Mutants of a helical minibinder against a Microvirga WYL domain-containing protein

The surface that the binder covered on its target, a WYL domain-containing protein from Microvirga, was built mainly from strands and loops. It combined exposed hydrophobic side chains with charged ones, many of them acidic. The binder was a 63-residue chain with three helices. Nothing was measured at the bench, and every structure and effect on binding was predicted by a model.

Target sequence: MTNHATTLLQHGRNAPNQERIEGNWHVYPFDGALEIDYVDQAGNPTRRWVIARELKVGPGKMLLGGIDMSDDGYRGFRVDRIERLEDAETGLVVDRNILDWLMKRAERQAKERRKALQRV

Starting binder sequence: SQTAEEGVKEFKKKYSPEIFRAFIRFLKAYLSEKADSSLSAKELFFQAKDEFLEIARAKGLVQ

Predicted structure:
Amino acid sequence: MTNHATTLLQHGRNAPNQERIEGNWHVYPFDGALEIDYVDQAGNPTRRWVIARELKVGPGKMLLGGIDMSDDGYRGFRVDRIERLEDAETGLVVDRNILDWLMKRAERQAKERRKALQRV
Amino acid sequence: SQTAEEGVKEFKKKYSPEIFRAFIRFLKAYLSEKADSSLSAKELFFQAKDEFLEIARAKGLVQ
């Protein structure tokens, strides 16, 4: 149960490139540089830069895991608290269906990784 | 001292969106390359920024 926090710290910059199970979480590799509008646990709107490394799916919630450039830590962000994101690499702004967008991107990146491994 | 988030805001104000996107691609690669480093994400951010700008100046992309 407590592996989540330890695993996030352990895998900060060096996240595995494969799907895995961590307790109740299904963890999918994810790569992105995102600016997010995030509602913190006190209900306050914030804006953060996140170098995203993983997408974690658990009972009743999903976390975007990555390096939070604003506080120099590795954190999980509840996807249901993300109101808007911008993909810093393309300039694309997403403000609806964010969960769907994240899952589709993770799936596309998984296909790209399988393709790269077939070259070896 | 400046946070990485403050550094990003300053970079976005000073340089075109195209240069910023190029820097972000460079930063992602830099952080991945330095995954085993003992340096903080903040330290790596500013190292990456300095290295990127040195390269960009050499190519005539920035002043």

In the starting design, the binder's first helix rested on target Trp49 and Met69. Its second helix ran past target Ala88, Glu89, Asp31 and Ile51, the following loop reached target Arg13, and the third helix met target Arg13, Met69 and Asp72. Each mutant was made from the best design so far and compared with it. All mutations were in the binder.

The first mutant changed Leu27 to Lys in the second helix, where the leucine only grazed target Ile51. The mutation was predicted to weaken binding greatly, and no reliable bound structure emerged. A charge beside the target's hydrophobic side chains was probably costly to bury. The starting design was retained.

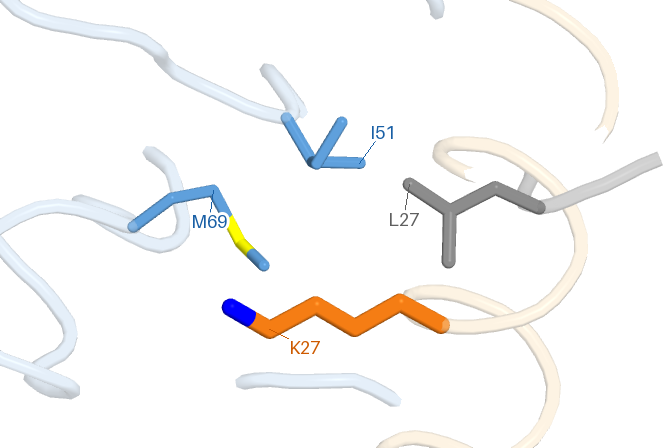
Leu27 to Lys is overlaid on the earlier design's pose, with the old side chain gray, the new one orange, and target Ile51 and Met69 blue. Each close-up shows one of several predicted models, with close polar atoms joined by dashes; a bond that most other predictions lack is treated as absent in the text.

Ala4 to Leu was paired with Lys34 to Trp. Ala4, in the first helix, lay against target Met69, while Lys34, in the second, brushed target Arg13. The computed change in binding was a decrease, and the pair was dropped. The binder could not be placed with confidence, so crowding by either larger side chain was only a possible explanation.

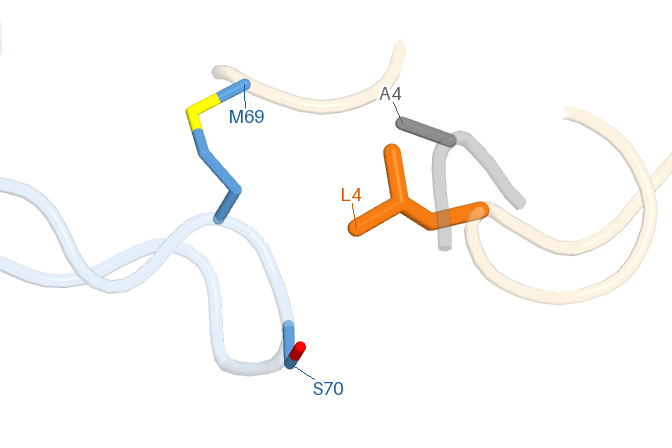
Ala4 to Leu is shown beside target Met69 and Ser70.

Ala41 to Leu altered the start of the third helix, where the alanine made a backbone hydrogen bond to target Asp72. The predicted verdict on binding was favorable, and this became the best design so far. Leucine kept the bond and packed against target Ile67, Met69 and Asp72, apparently filling space that alanine left open. Elsewhere, binder Glu5 gained contact with target Trp49 and a hydrogen bond between its backbone and that of target Met69.

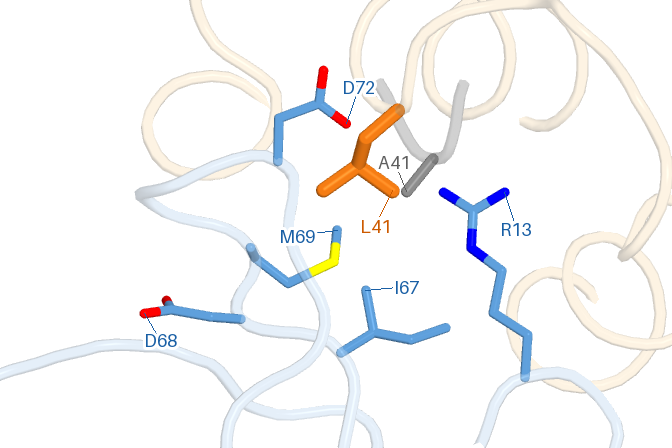
Ala41 to Leu is shown among target Arg13, Ile67, Met69 and Asp72.

Arg21 to His and Arg25 to Tyr replaced two second-helix arginines that leaned on target Glu89. The mutant was modelled as strongly destabilizing for binding and was set aside. It gave no trustworthy pose. Losing positive charge beside an acidic residue may have mattered, but this mutant could not separate the two mutations.

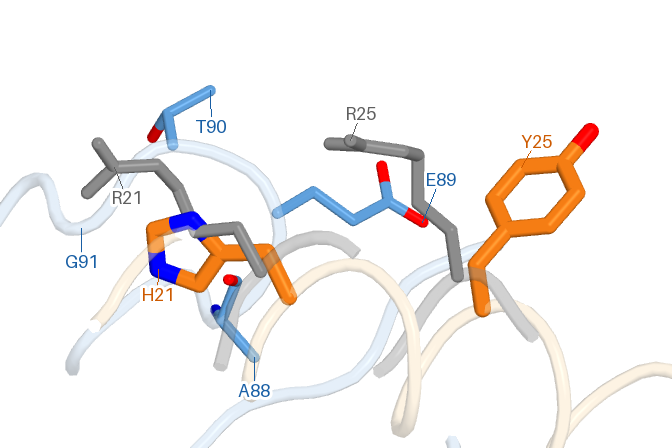
Arg21 to His and Arg25 to Tyr are shown with target Ala88, Glu89 and Thr90.

Lys12 to Arg came with Leu41 to Ala. Lys12, in the first helix, formed a salt bridge with target Glu86, and Leu41 touched target Ile67, Met69 and Asp72. Together they were predicted to weaken binding, so neither was kept. Arginine preserved the salt bridge, whereas alanine held only the backbone bond to Asp72. Undoing the earlier gain in packing at position 41 was the likelier cause.

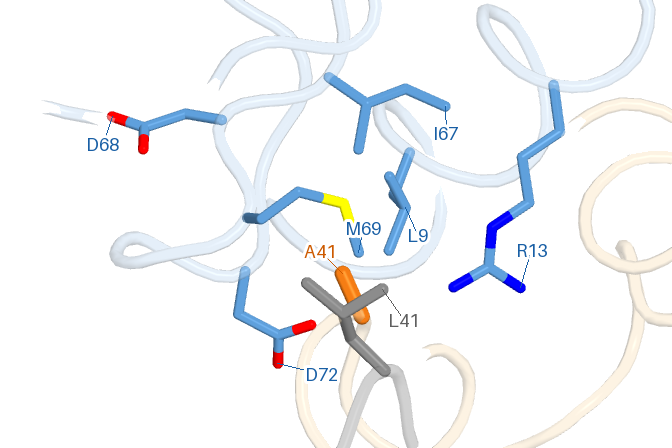
Leu41 to Ala is shown with target Ile67, Met69 and Asp72.

Leu27 to Arg replaced a leucine that now lightly touched target Met69. Computed binding showed a large decrease, and leucine stayed. No dependable complex was obtained. As with lysine, the result suggested that a positive charge was poorly tolerated next to this hydrophobic part of the target.

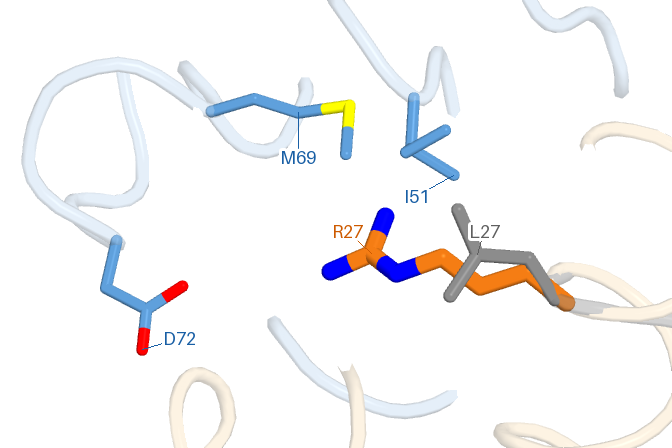
Leu27 to Arg is shown near target Ile51, Met69 and Asp72.

Glu5 to Arg was combined with Leu27 to Tyr. Glu5, in the first helix, lay against target Arg48, Trp49 and Ser70, hydrogen bonded to the backbones of Trp49 and Met69, and sat near the like charge of target Glu35. Leu27 grazed Met69. For this pair the predicted verdict was unfavorable, and it was not carried forward. Tyr27 packed against target Ile51 and Met69, but Arg5 traded all of the glutamate's contacts for a hydrogen bond to the backbone of target Arg47. Binder Leu41 also lost its contact with Met69 and its bond to Asp72. These losses may have outweighed the added packing.

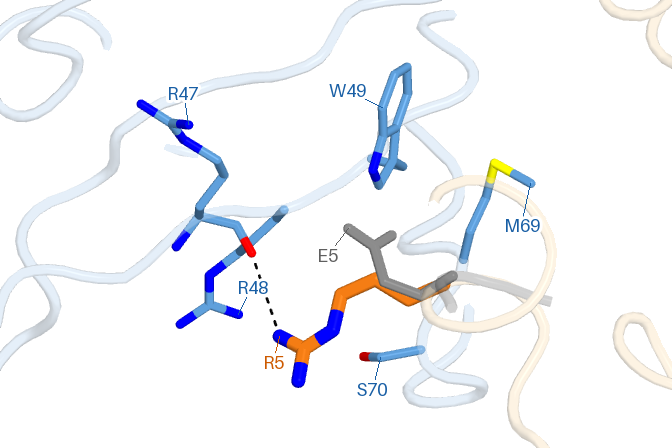
Glu5 to Arg is shown with target Arg47, Trp49, Met69 and Ser70.

Leu41 to Met exchanged the branched side chain lying on target Ile67, Met69 and Asp72 for an unbranched one. This mutant was modelled as destabilizing for binding, and leucine was kept. Methionine touched the same residues and retained the backbone bond, so the local contacts did not explain the result. Farther away, binder Arg25 and Lys28 lost their packing against target Glu89.

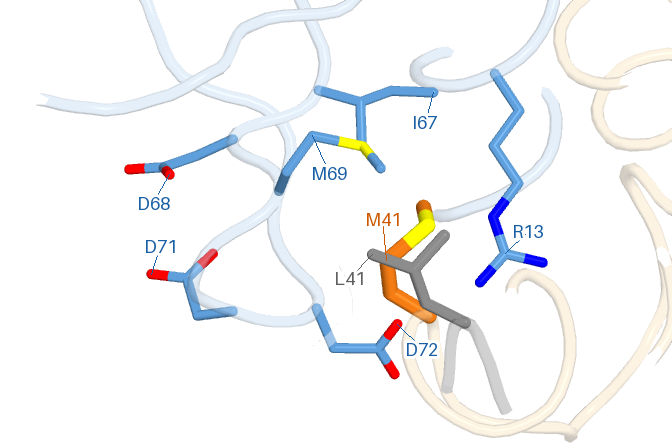
Leu41 to Met is shown among target Ile67, Met69 and Asp72.

Leu41 to Arg put a charged residue at the same site on target Ile67, Met69 and Asp72. It was predicted to weaken binding and was dropped. Arginine touched target Ile67 and Gly73 but gave up Met69 and Asp72, forming no salt bridge with the aspartate. The site seemed to reward hydrophobic packing more than an opposite charge.

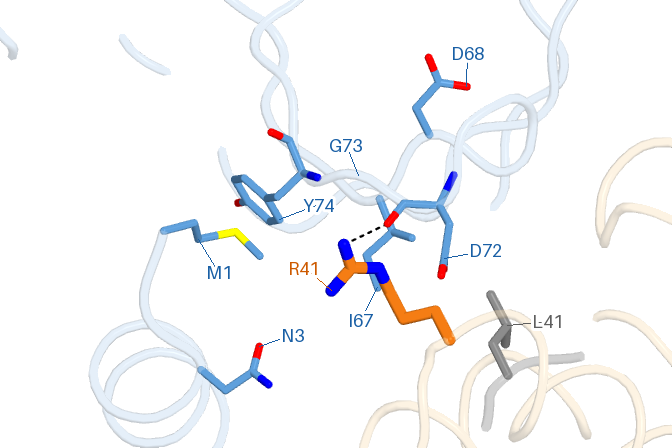
Leu41 to Arg is shown with target Ile67, Asp72, Gly73 and Tyr74.

Ala4 to Leu was next made alone, at a point where the alanine just reached target Met69. The computed change in binding was a large decrease, so alanine remained. There was no reliable pose to inspect, but this mutation evidently needed no partner to do harm. The first helix probably passed too close to the target here to admit a leucine.

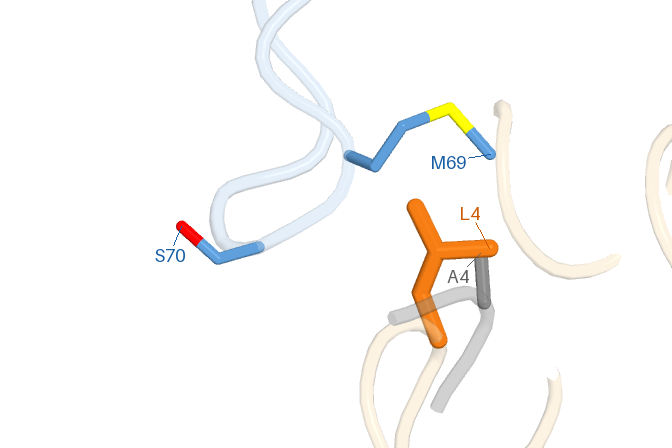
Ala4 to Leu is overlaid on the earlier design's pose beside target Met69 and Ser70.

Lys9 to Met and Ser32 to Tyr changed residues of the first and second helices that made glancing contact with target Trp49 and Arg53, respectively. The predicted verdict was about neutral, and neither was adopted. Met9 settled on Trp49, while Tyr32 packed against target Arg13 and Arg53 and hydrogen bonded to Asp31 and Arg53. Binder Glu5, however, lost its bond to the Trp49 backbone, and binder Lys28 left target Ala33. Gains and losses may have cancelled.

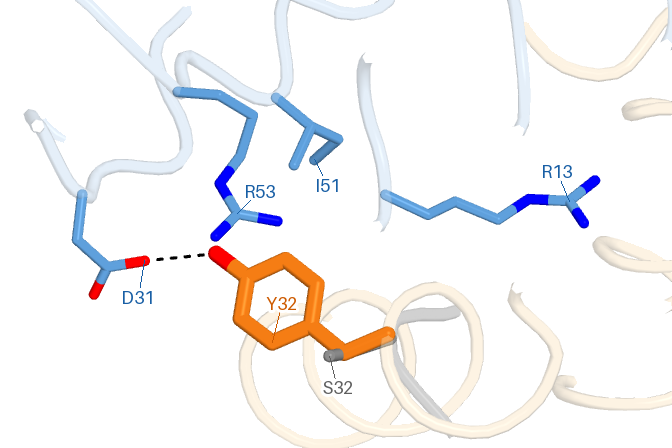
Ser32 to Tyr is shown with target Arg13, Asp31, Ile51 and Arg53.

Lys28 to Leu replaced a second-helix lysine that formed salt bridges with target Asp31 and Glu89 and lay against Ala33, Ile51 and Glu89. The mutant was modelled as strongly stabilizing for binding and became the best design so far. Leucine packed against target Gly32, Ala33, Ile51 and Glu89. Binder Thr3 gained contact with target Ser70, and binder Ala4 and Val8 with target Met69, although Leu41 lost its backbone bond. The likely reason was that this partly hydrophobic site stripped water from lysine at a cost its salt bridges did not repay.

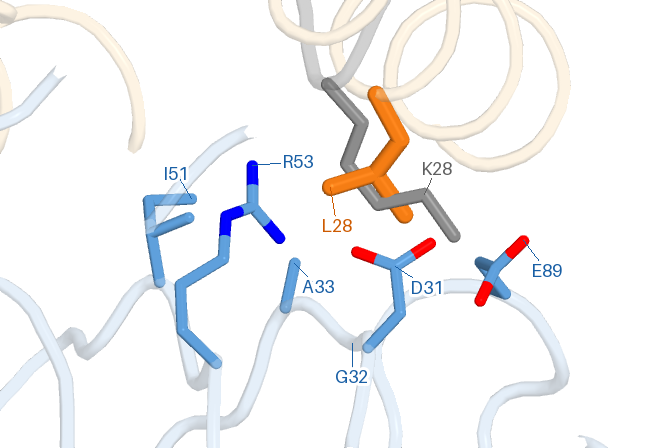
Lys28 to Leu is shown among target Asp31, Gly32, Ala33, Ile51 and Glu89.

Phe20 to Trp enlarged a second-helix ring that rested on target Trp49 and Ala88. It was predicted to weaken binding greatly, and phenylalanine was retained. The mutant had no convincing placement on the target. The larger ring may not have fitted the space that phenylalanine occupied.

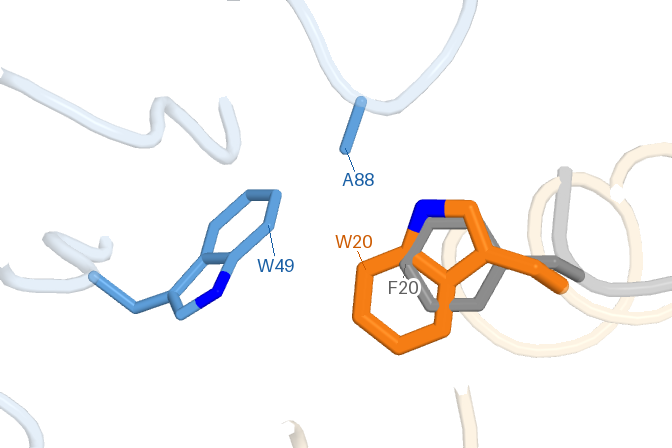
Phe20 to Trp is shown beside target Trp49 and Ala88.

Glu5 to Leu replaced a residue that touched target Trp49, Met69 and Ser70 and hydrogen bonded to the backbones of the first two. Computed binding decreased sharply, and the mutation was discarded. Leucine touched the same residues but made neither bond, and binder Thr3, Ala4 and Lys9 lost their packing on the target. Hydrogen bonding at position 5 appeared to help seat the first helix.

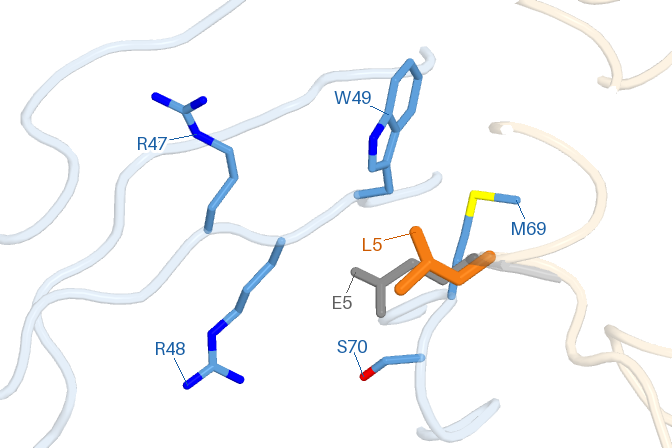
Glu5 to Leu is shown with target Trp49, Met69 and Ser70.

Glu5 to Lys was made together with Lys9 to Ile. Glu5 had the contacts just described, and Lys9 lay on target Trp49. For these two the predicted verdict was favorable, and both entered the best design so far. Lys5 kept the packing and the backbone bond with target Met69, and hydrogen bonded to the backbone of target Arg47 in place of Trp49. Ile9 stayed on Trp49. Removing a negative charge near target Glu35 or giving the tryptophan a more hydrophobic neighbor could have helped, but neither mutation was tested alone.

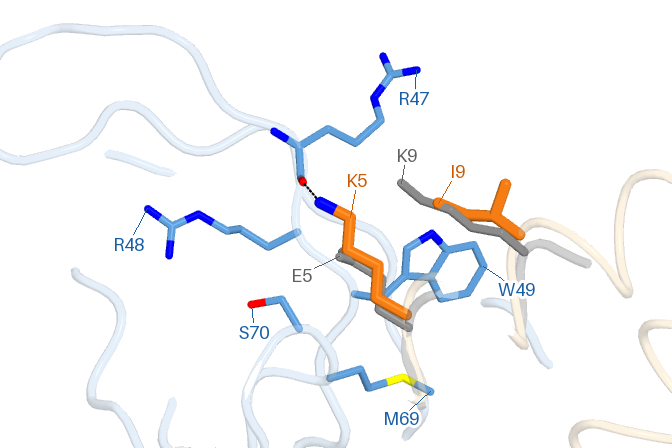
Glu5 to Lys and Lys9 to Ile are shown with target Arg47, Trp49, Met69 and Ser70.

Arg21 to His was then made alone, where the arginine lay against target Glu89 and Thr90. The mutant was modelled as roughly neutral for binding, and arginine stayed. Histidine kept those contacts and added a hydrogen bond to the backbone of target Ala88. This pointed to Arg25 to Tyr, or the combination, as the trouble in the earlier double mutant, though the surrounding design had since changed.

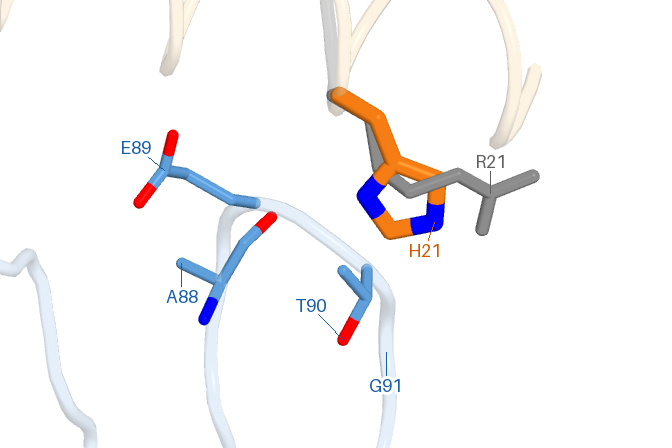
Arg21 to His is shown near target Ala88, Glu89 and Thr90.

Ile9 to Glu was paired with Leu41 to Phe. Ile9 touched target Trp49, while Leu41 now packed against target Ile51, Ile67, Met69 and Asp72 and had regained its backbone bond to Asp72. The pair was predicted to have little effect on binding and was not adopted. Glu9 still touched Trp49 but sat near the like charge of target Glu35, and Phe41 kept the packing without the bond. Both positions seemed to allow some variation, although opposing effects could have been hidden.

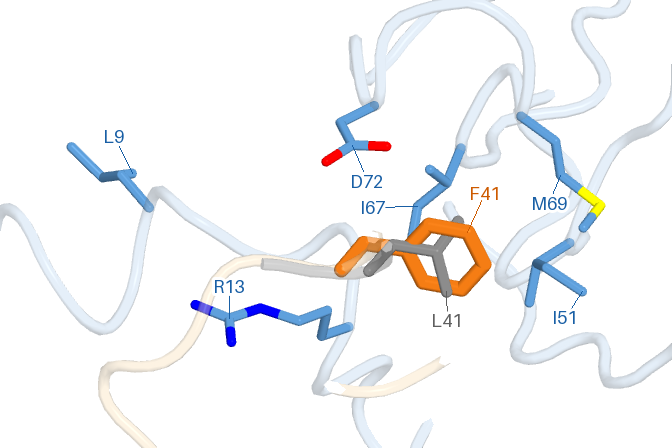
Leu41 to Phe is shown among target Ile51, Ile67, Met69 and Asp72.

Val8 to Pro changed a first-helix residue nestled against target Trp49 and Met69. The computed change in binding was a large decrease, and no reliable complex was found. Proline lacks the backbone hydrogen that helical bonding requires, so it probably distorted this stretch of the binder. Valine was kept.

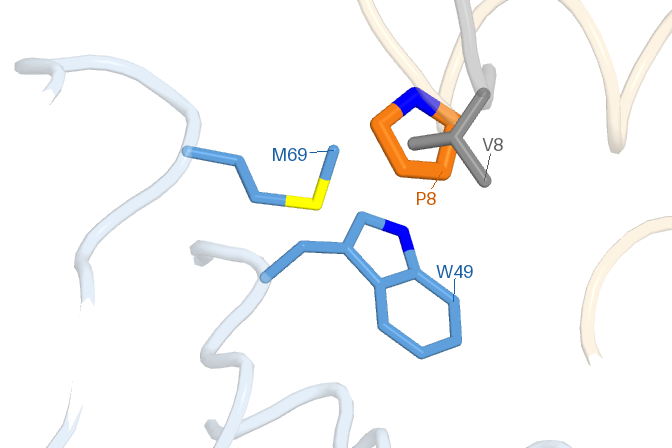
Val8 to Pro is shown beside target Trp49 and Met69.

The best design overall carried Glu5 to Lys, Lys9 to Ile, Lys28 to Leu and Ala41 to Leu. Its predicted binding was far better than that of the starting design, and its interface was modelled with confidence.

Final binder sequence: SQTAKEGVIEFKKKYSPEIFRAFIRFLLAYLSEKADSSLSLKELFFQAKDEFLEIARAKGLVQ

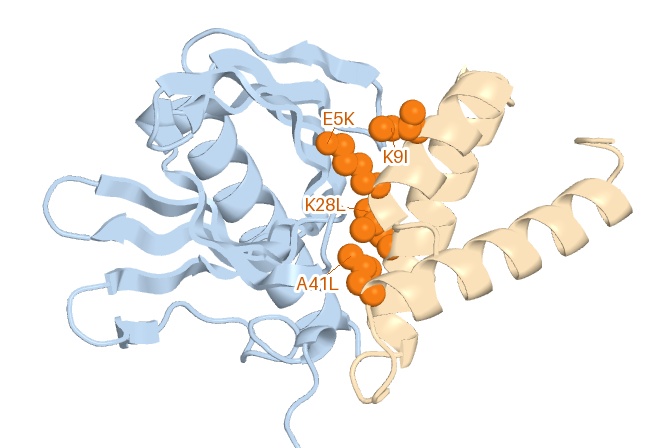
The whole final complex is shown with the target pale blue, the binder pale orange, and the side chains that differ from the start as orange spheres.

Against this target, the predictions most clearly favored leucine at two binder positions: 28, facing target Gly32, Ile51 and Glu89, and 41, facing target Ile51, Ile67, Met69 and Asp72. Leucine outranked a salt-bridging lysine at 28 and alanine, methionine and arginine at 41, where phenylalanine was tolerated in a double mutant. Over target Trp49 and Met69, the favored first helix had a small residue at 4, a long polar side chain able to hydrogen bond to the target backbone at 5, and valine at 8, with more apparent latitude at 9. Binder Phe20 and Ile24 covered target Ala88, while basic residues at 12, 21 and 25 met target Glu86 and Glu89, with histidine serving about as well at 21.

The predictions disfavored added bulk at positions 4 and 20, leucine at 5, proline at 8, positive charge at 27, and the joint replacement of the arginines at 21 and 25 by histidine and tyrosine. Overall, they favored well-fitted hydrophobic side chains over the target's hydrophobic patch, with the first helix still hydrogen bonded to the target backbone.